User: The target is a DUF984-containing protein from Alphaproteobacteria: MSSEVFDHLPSFAFGDSPELADSLLELVLNGTKTATCGDLHSYEKDGEPLPQPGDQYVILDGKGQAACVIEMVTVDVRQFNEIDEVWAVLEGEGDLSLEFWQEGHREFFERNGVYAPDMKLVCEYFQLVKIFKRDQAKPKPN

The starting nanobody, numbered sequentially like the target, is: QVQLQESGGGLVQAGGSLRLSCAASGSDLSKYPMGWYRQAPGKQREFVAISLLGSTHYAGSVKGRFTISRDNAKNTVYLQMNSLEPEDTAVYYCNVEIGGTHYWGQGTQVTVSA

Predicted complex (target, then binder):
Amino acid sequence: MSSEVFDHLPSFAFGDSPELADSLLELVLNGTKTATCGDLHSYEKDGEPLPQPGDQYVILDGKGQAACVIEMVTVDVRQFNEIDEVWAVLEGEGDLSLEFWQEGHREFFERNGVYAPDMKLVCEYFQLVKIFKRDQAKPKPN
Amino acid sequence: QVQLQESGGGLVQAGGSLRLSCAASGSDLSKYPMGWYRQAPGKQREFVAISLLGSTHYAGSVKGRFTISRDNAKNTVYLQMNSLEPEDTAVYYCNVEIGGTHYWGQGTQVTVSA
């Protein structure tokens, strides 16, 4: 499928910096990352509907370029302090330990102003639907 | 009700192989993470391998020796264990996680003799 079929999908980049977006995207592309989470309160505050199973998203790289499409498979709500080793493994970061996940996500949520040990997270398992090939015929500088 | 039944454990000499199976009943589990944990005497239960939507993950101590596979049509997950070492001796538990809740089998004993 060409990227034009996916032009109507919502898009986002993982993380809060170009470097984090690129590193987390690589984990998705190599099959290591099959889960993601975000602050539930932010959805409620902004009036955004939660993702539903079957929803598809274009994932952007650190330069804002479309890199792949993912599809949400399951969506549930857990508290930060209820996240366990299975979740950490499936989110795929670092050494896959719960301790690494906890420290990294606490720092992330702190710098984004939302951290609490009992904060509620929208927890999503997803699958990779499409990888957009690097345009061999037309690299596009921004 | 999710029910998990492990099989395939036993006694094996170091260097040997075993294949564990876990049959699940009660619902279609194809979109949920399923995998294996183990608990050696006097230790906490530890992650061994997990499969979700075609992706697989392994604990470092078993990577390269163990292979998880999954047959969604049979609602069954397998663990092929090669090059077994005495340190692999444990009760092996099948697990599925649904919405943050873990469901466990009864466990199957694997004993690796020197």
């Amino acid at each position: 499928m060409s990227s034009e079929v996916f032009d109507h999908l919502p898009s986002f980049a993982f993380g809060d910096s170009p470097e984090l977006a690129d590193s987390l995207l690589e984990l998705v592309l190599n099959g290591t990352k099959t889960a993601t989470c975000g602050d539930l309160h932010s959805y409620e505050k902004d009036g955004e509907p939660l993702p539903q199973p079957g929803d598809q998203y274009v994932i952007l790289d650190g330069k804002g370029q479309a890199a792949c499409v993912i599809e949400m498979v399951t969506v549930d709500v857990r508290q930060f302090n209820e996240i366990d080793e299975v979740w950490a493994v499936l989110e795929g970061e670092g050494d896959l330990s719960l301790e690494f996940w906890q420290e990294g996500h606490r720092e992330f949520f702190e710098r984004n102003g939302v951290y609490a040990p009992d904060m509620k997270l929208v927890c999503e398992y997803f699958q990779l639907v499409k990888i957009f090939k690097r345009d061999q015929a037309k690299p596009k500088p921004n | 009700q999710v029910q998990l039944q492990e099989s395939g454990g036993g006694l094996v000499q170091a260097g040997g192989s075993l294949r564990l199976s876990c049959a699940a009943s009660g619902s279609d589990l194809s979109k949920y993470p399923m995998g294996w944990y183990r608990q050696a005497p006097g230790k906490q239960r530890e992650f061994v391998a997990i499969s979700l939507l075609g992706s697989t993950h392994y604990a470092g101590s078993v990577k390269g020796r163990f292979t998880i596979s999954r047959d969604n049509a049979k609602n069954t997950v397998y663990l092929q264990m090669n090059s077994l070492e005495p340190e692999d001796t444990a009760v092996y538990y099948c697990n599925v996680e649904i919405g943050g809740t873990h469901y466990w089998g009864q466990g199957t004993q694997v004993t690796v003799s020197a």

Reply: All structures and binding effects here are computed predictions that only experiments could confirm.

User: In CDR1, Lys31 touches target Val73 and Thr74, and Tyr32 touches Thr74. CDR2's Ile50 meets target Val86, and CDR3's Gly99 grazes target Asp76 and Arg78. Is binding worse or better with Lys31Arg, Tyr32Phe, Ile50Leu and Gly99Asp?

Reply: Far worse, by prediction. Phe32 keeps its contact and Leu50 adds target Leu90, but Arg31 packs more loosely. Asp99 may be repelled by target Asp76, though no single change can be blamed.

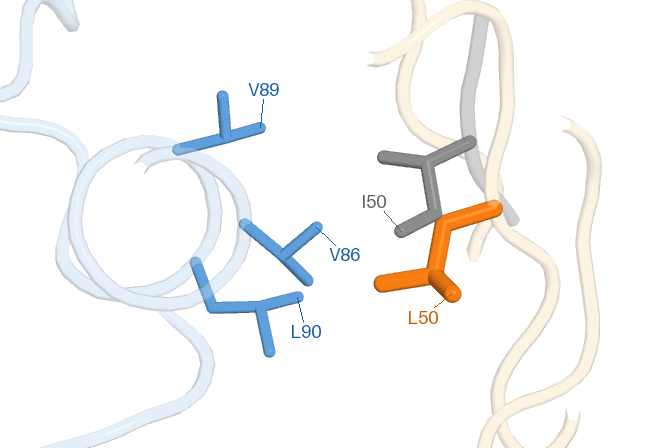
Ile50Leu beside target Val86, Val89 and Leu90, with the old side chain gray, the new orange and the target's residues blue. Only one of the repeated predictions is pictured each time, with dashes for its possible hydrogen bonds; the text counts only contacts that most of the models share.

User: CDR2's Leu53 rests against target Val73 and Gln127. Does Leu53Ile improve complementarity?

Reply: No, predicted binding worsens sharply. Ile53 keeps only Val73, and neighbouring Leu52 loses target Leu90. Branching nearer the backbone may fit this version of the loop poorly.

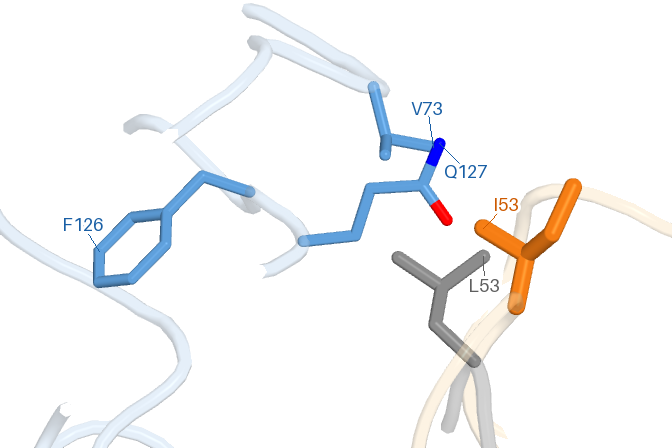
Leu53Ile beside target Val73, Phe126 and Gln127.

User: CDR3's His102 hydrogen-bonds to target Asp84 and touches Val86. Predict the effect of His102Asn on complex formation.

Reply: It is predicted to be favoured, making this the parent sequence. Asn102 keeps the hydrogen bond, and framework Arg45 gains a salt bridge to target Glu85. The smaller amide may let the surfaces settle together.

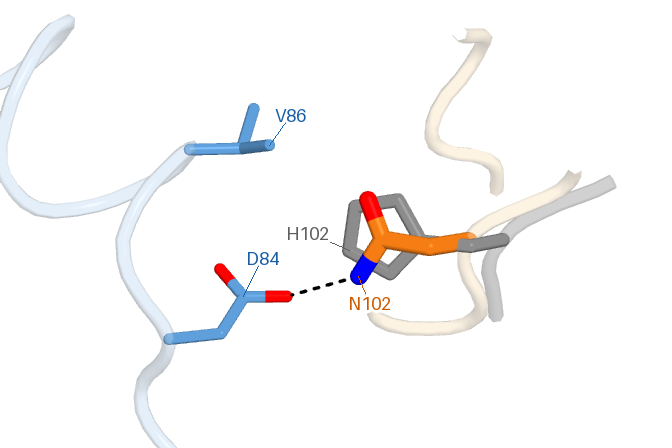
His102Asn beside target Asp84 and Val86.

User: Tyr32, Leu53 and Gly99 retain their starting contacts, and CDR2's Ser55 brushes target Gly31 and Thr34. Is binding worse or better with Tyr32Leu, Leu53Lys, Ser55Tyr and Gly99His?

Reply: It is predicted to be far worse. No reliable binding arrangement emerges, so contacts cannot explain the result.

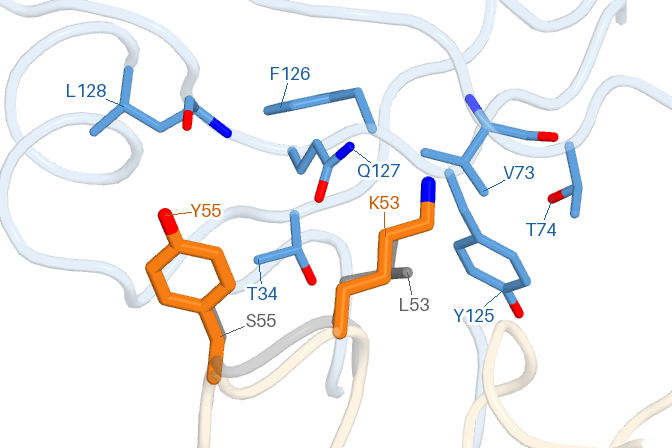
Ser55Tyr and Leu53Lys overlaid on the parent's pose, near target Thr34, Val73 and Gln127.

User: CDR3's Glu97 forms a salt bridge with target Arg78, hydrogen-bonds to Tyr125 and touches Val86, close to Asp84's like charge. Does Glu97Asp improve complementarity?

Reply: No, modelled binding worsens greatly. Asp97 keeps the salt bridge and packing but loses the hydrogen bond, probably because the shorter side chain cannot reach target Tyr125.

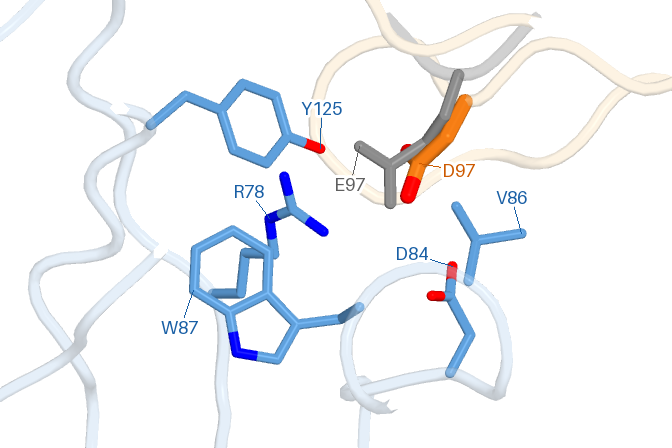
Glu97Asp beside target Arg78, Asp84 and Tyr125.

User: CDR1's Pro33 lies against target Val86, Leu90 and Tyr125, and Glu97 links target Arg78 and Tyr125. How should Pro33Val with Glu97Thr affect complex formation?

Reply: It is predicted to be strongly disfavoured, with no dependable pose. Losing proline's rigidity or glutamate's polar contacts could contribute.

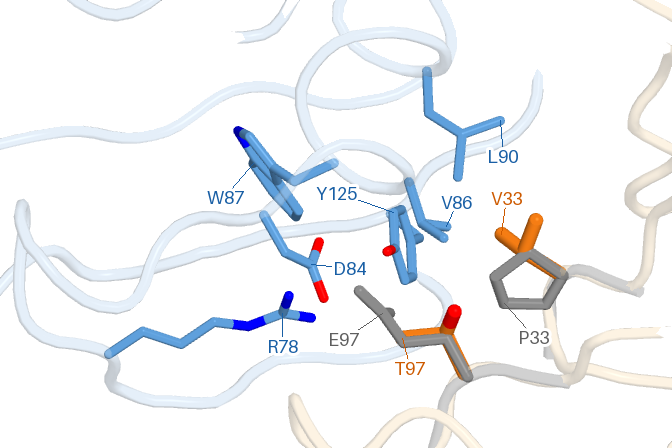
Glu97Thr and Pro33Val overlaid on the parent's pose, near target Arg78, Leu90 and Tyr125.

User: Lys31 and Leu53 touch target Val73, while Glu97 pairs with target Arg78, which CDR3's Gly100 skims. Is binding worse or better with Lys31His, Leu53Ile, Glu97Lys and Gly100Ser?

Reply: Much worse, as modelled. His31's backbone hydrogen-bonds to target Tyr125, Lys97 pairs with target Asp84, and Ser100 hydrogen-bonds to target Asp76 and Arg78. However, Ile53 leaves target Val73, and other packing on target Val86 and Leu90 is lost, perhaps outweighing the polar gains.

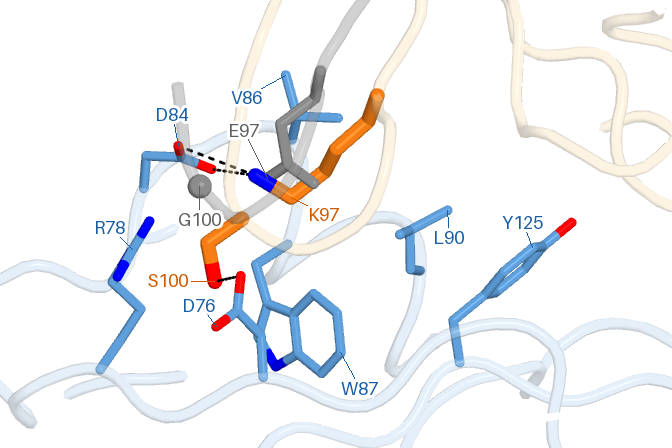
Glu97Lys and Gly100Ser beside target Asp76, Arg78 and Asp84.

User: Pro33 sits on target Val86, Leu90 and Tyr125, with Gly99 near target Asp76. Predict how Pro33Phe and Gly99Glu affect complex formation.

Reply: It is expected to be heavily disfavoured. The pose shifts, Phe33 loses Val86, and Glu99 finds no stable partner. The bulky ring may displace CDR1, which loses packing on target Val73 and Thr74.

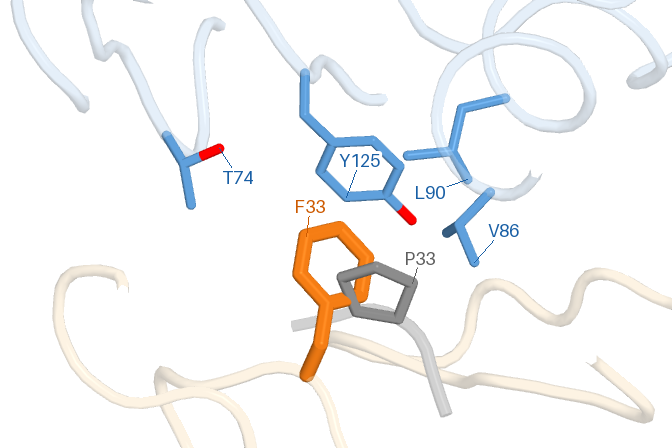
Pro33Phe beside target Val86, Leu90 and Tyr125.

User: Is binding worse or better with Glu97Val, which replaces the partner of target Arg78 and Tyr125?

Reply: Predicted binding is far worse. Val97 touches only target Val86, and the nanobody shifts. Valine cannot make the polar contacts that probably steady this parent's pose.

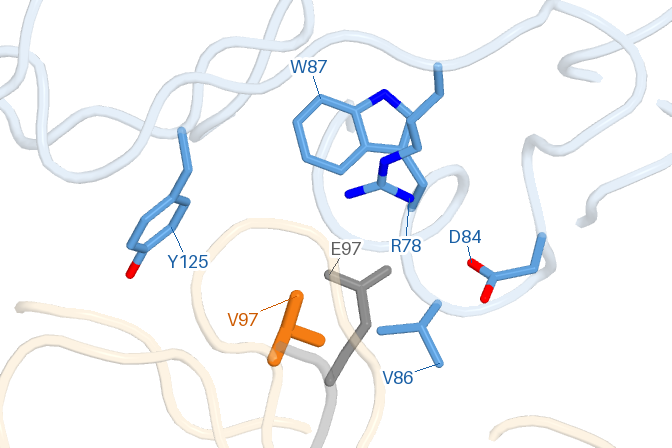
Glu97Val beside target Arg78, Val86 and Tyr125.

User: CDR2's Gly54 has no consistent contact, and Gly99 grazes target Asp76 and Arg78. Do Gly54Gln and Gly99Ala improve complementarity?

Reply: Yes, predicted binding improves, and both enter the parent sequence. Gln54 brushes target Gln127, and Ala99 packs against target Asp76. Replacing glycines may also stiffen the loops, though neither change is tested alone.

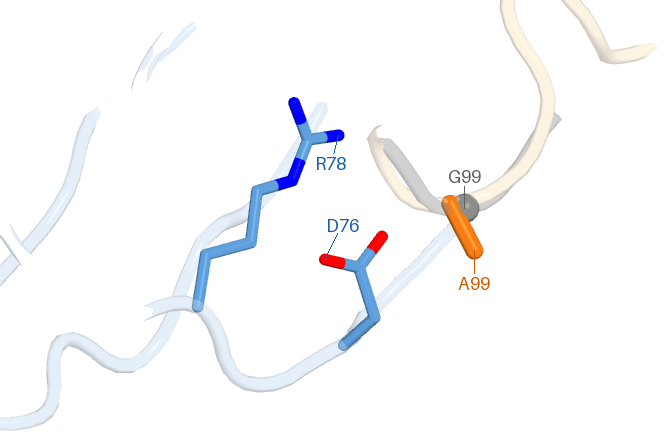
Gly99Ala beside target Asp76 and Arg78.

User: CDR2's Leu52 leans on target Tyr125, Glu97's hydrogen-bond partner. What should Leu52Thr with Glu97Asp do to complex formation?

Reply: It is predicted to be disfavoured. Thr52 touches target Thr34 instead, and Asp97 retains only target Val86. New hydrogen bonds from the nanobody's backbone to target Tyr125 apparently fail to compensate.

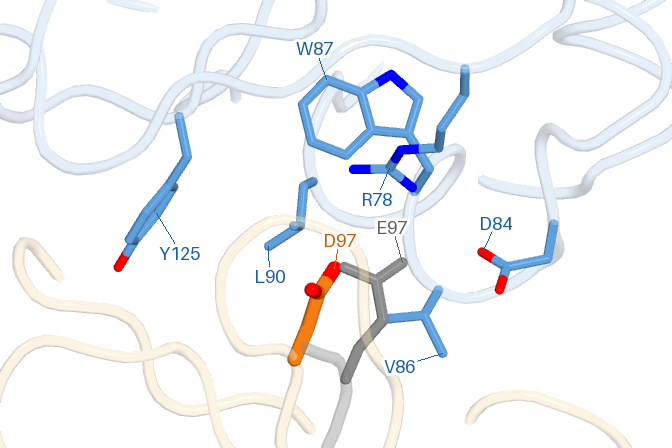
Glu97Asp beside target Arg78, Val86 and Tyr125.

User: Leu53 contacts target Val73 and Gln127, and CDR2's His57 contacts target Thr34, Val89 and Leu90. Is binding worse or better with Leu53Ile and His57Gln?

Reply: Neither; predicted binding is about unchanged, so the parent sequence stays. Ile53 adds target Tyr125, Gln57 moves to target Leu96, and Gln54 hydrogen-bonds to target Leu128's backbone. Packing lost elsewhere on target Val86 and Tyr125 may offset these gains.

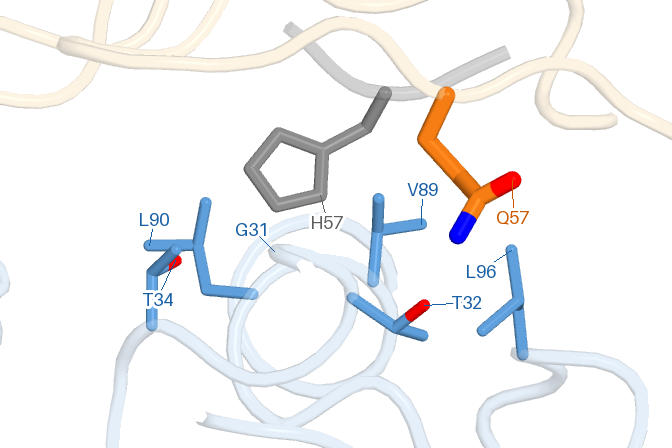
His57Gln beside target Thr34, Val89, Leu90 and Leu96.

User: Does Leu53Ile alone improve this parent's fit around target Val73 and Gln127?

Reply: No, computed binding is far worse. Ile53 trades Val73 for target Tyr125, and Gln54 again bonds to target Leu128. The previous variant differs only by Gln57, which therefore seems to help accommodate isoleucine.

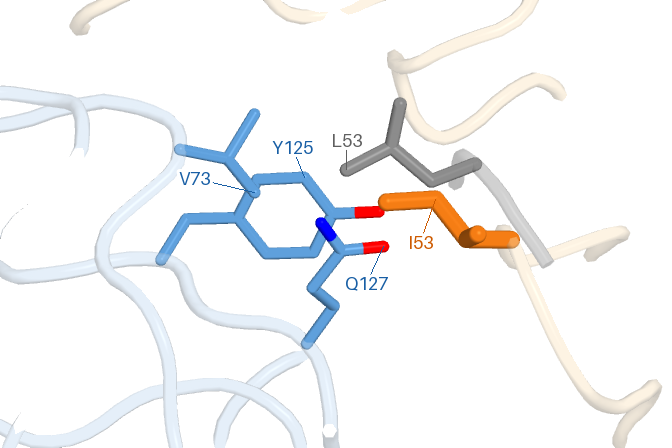
Leu53Ile beside target Val73, Tyr125 and Gln127.

User: Ser55 grazes target Thr34, Leu53 and His57 sit as before, and Glu97 still links target Arg78 and Tyr125. Predict complex formation with Leu53Ile, Ser55Gly, His57Gln and Glu97Asp.

Reply: It is predicted to be favoured, and this becomes the parent sequence. Ile53 packs against target Val73, Tyr125 and Gln127, with a backbone hydrogen bond to Tyr125. Gln54 bonds to target Leu128, Gln57 meets target Leu96, and Asp97 touches only target Val86. Since Leu53Ile with His57Gln is neutral, the gain needs Ser55Gly, Glu97Asp or both. Gly55 makes no lasting contact but may let CDR2 settle against the target strand, making Glu97's polar contacts dispensable.

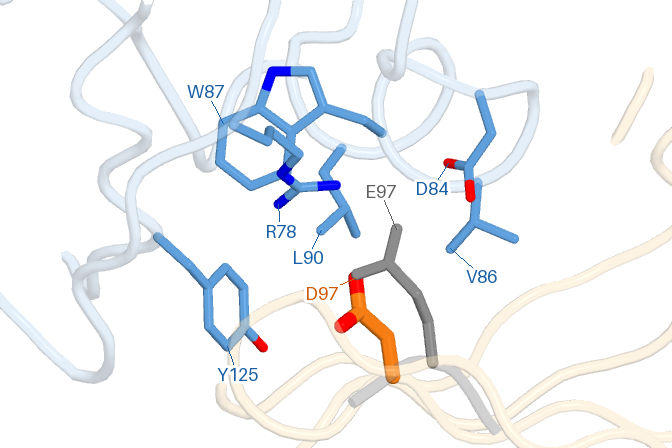
Glu97Asp beside target Arg78, Val86 and Tyr125.

User: CDR3's Asn95 skims target Val86, while Asn102 packs there and hydrogen-bonds to target Asp84. Is binding worse or better with Asn95Arg and Asn102Ser?

Reply: Far worse, by prediction. Arg95 forms a salt bridge with target Asp84 and touches Val86, but Ser102 disengages, and Phe47 and Ile50 lose target Leu96 and Val89, respectively. Serine may be too short, or arginine too bulky.

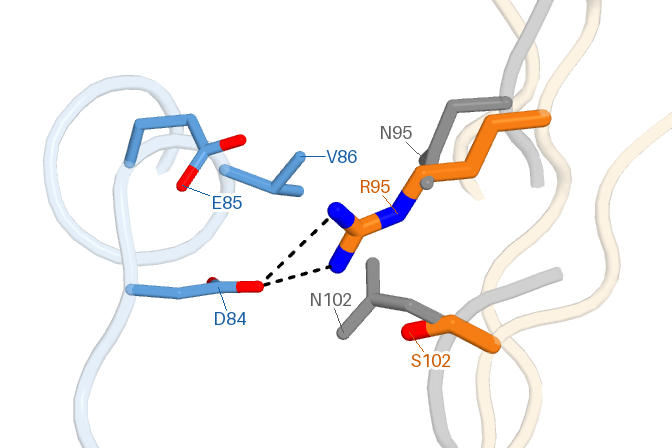
Asn95Arg and Asn102Ser beside target Asp84, Glu85 and Val86.

User: Which design is best overall?

Reply: The variant carrying Leu53Ile, Gly54Gln, Ser55Gly, His57Gln, Glu97Asp, Gly99Ala and His102Asn, predicted to bind far better than the start: QVQLQESGGGLVQAGGSLRLSCAASGSDLSKYPMGWYRQAPGKQREFVAISLIQGTQYAGSVKGRFTISRDNAKNTVYLQMNSLEPEDTAVYYCNVDIAGTNYWGQGTQVTVSA

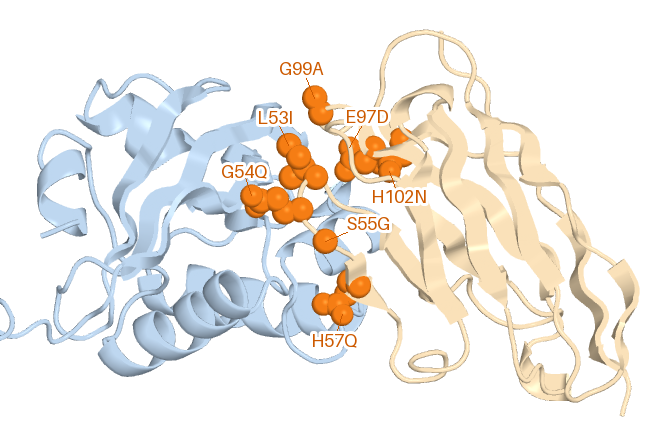
The final complex, with the target pale blue, the nanobody pale orange and changed side chains as orange spheres.

User: What does this target want from a binder?

Reply: The predictions favour covering the target helix at Val86, Val89 and Leu90 with nonpolar and aromatic side chains, here Pro33, Tyr37, Phe47, Ile50 and Trp104. The adjacent target acids suit polar partners: Asn102's amide for Asp84 and Arg45's positive charge for Glu85.

Along the target strands, they favour Lys31 and Tyr32 against target Val73 and Thr74, a small Ala99 nearby, hydrophobic Ile53 on target Tyr125, and Gln54 bonding to target Leu128's backbone. Context matters: Ile53 and Asp97 each hurt alone, and appear in an improved variant only together with Gly55 and Gln57.

The predictions discourage shortening Glu97 or removing its charge in isolation. Less certainly, because these changes come in groups, they also discourage replacing Pro33, putting large or acidic residues at nanobody position 99, and trading helix packing for new salt bridges.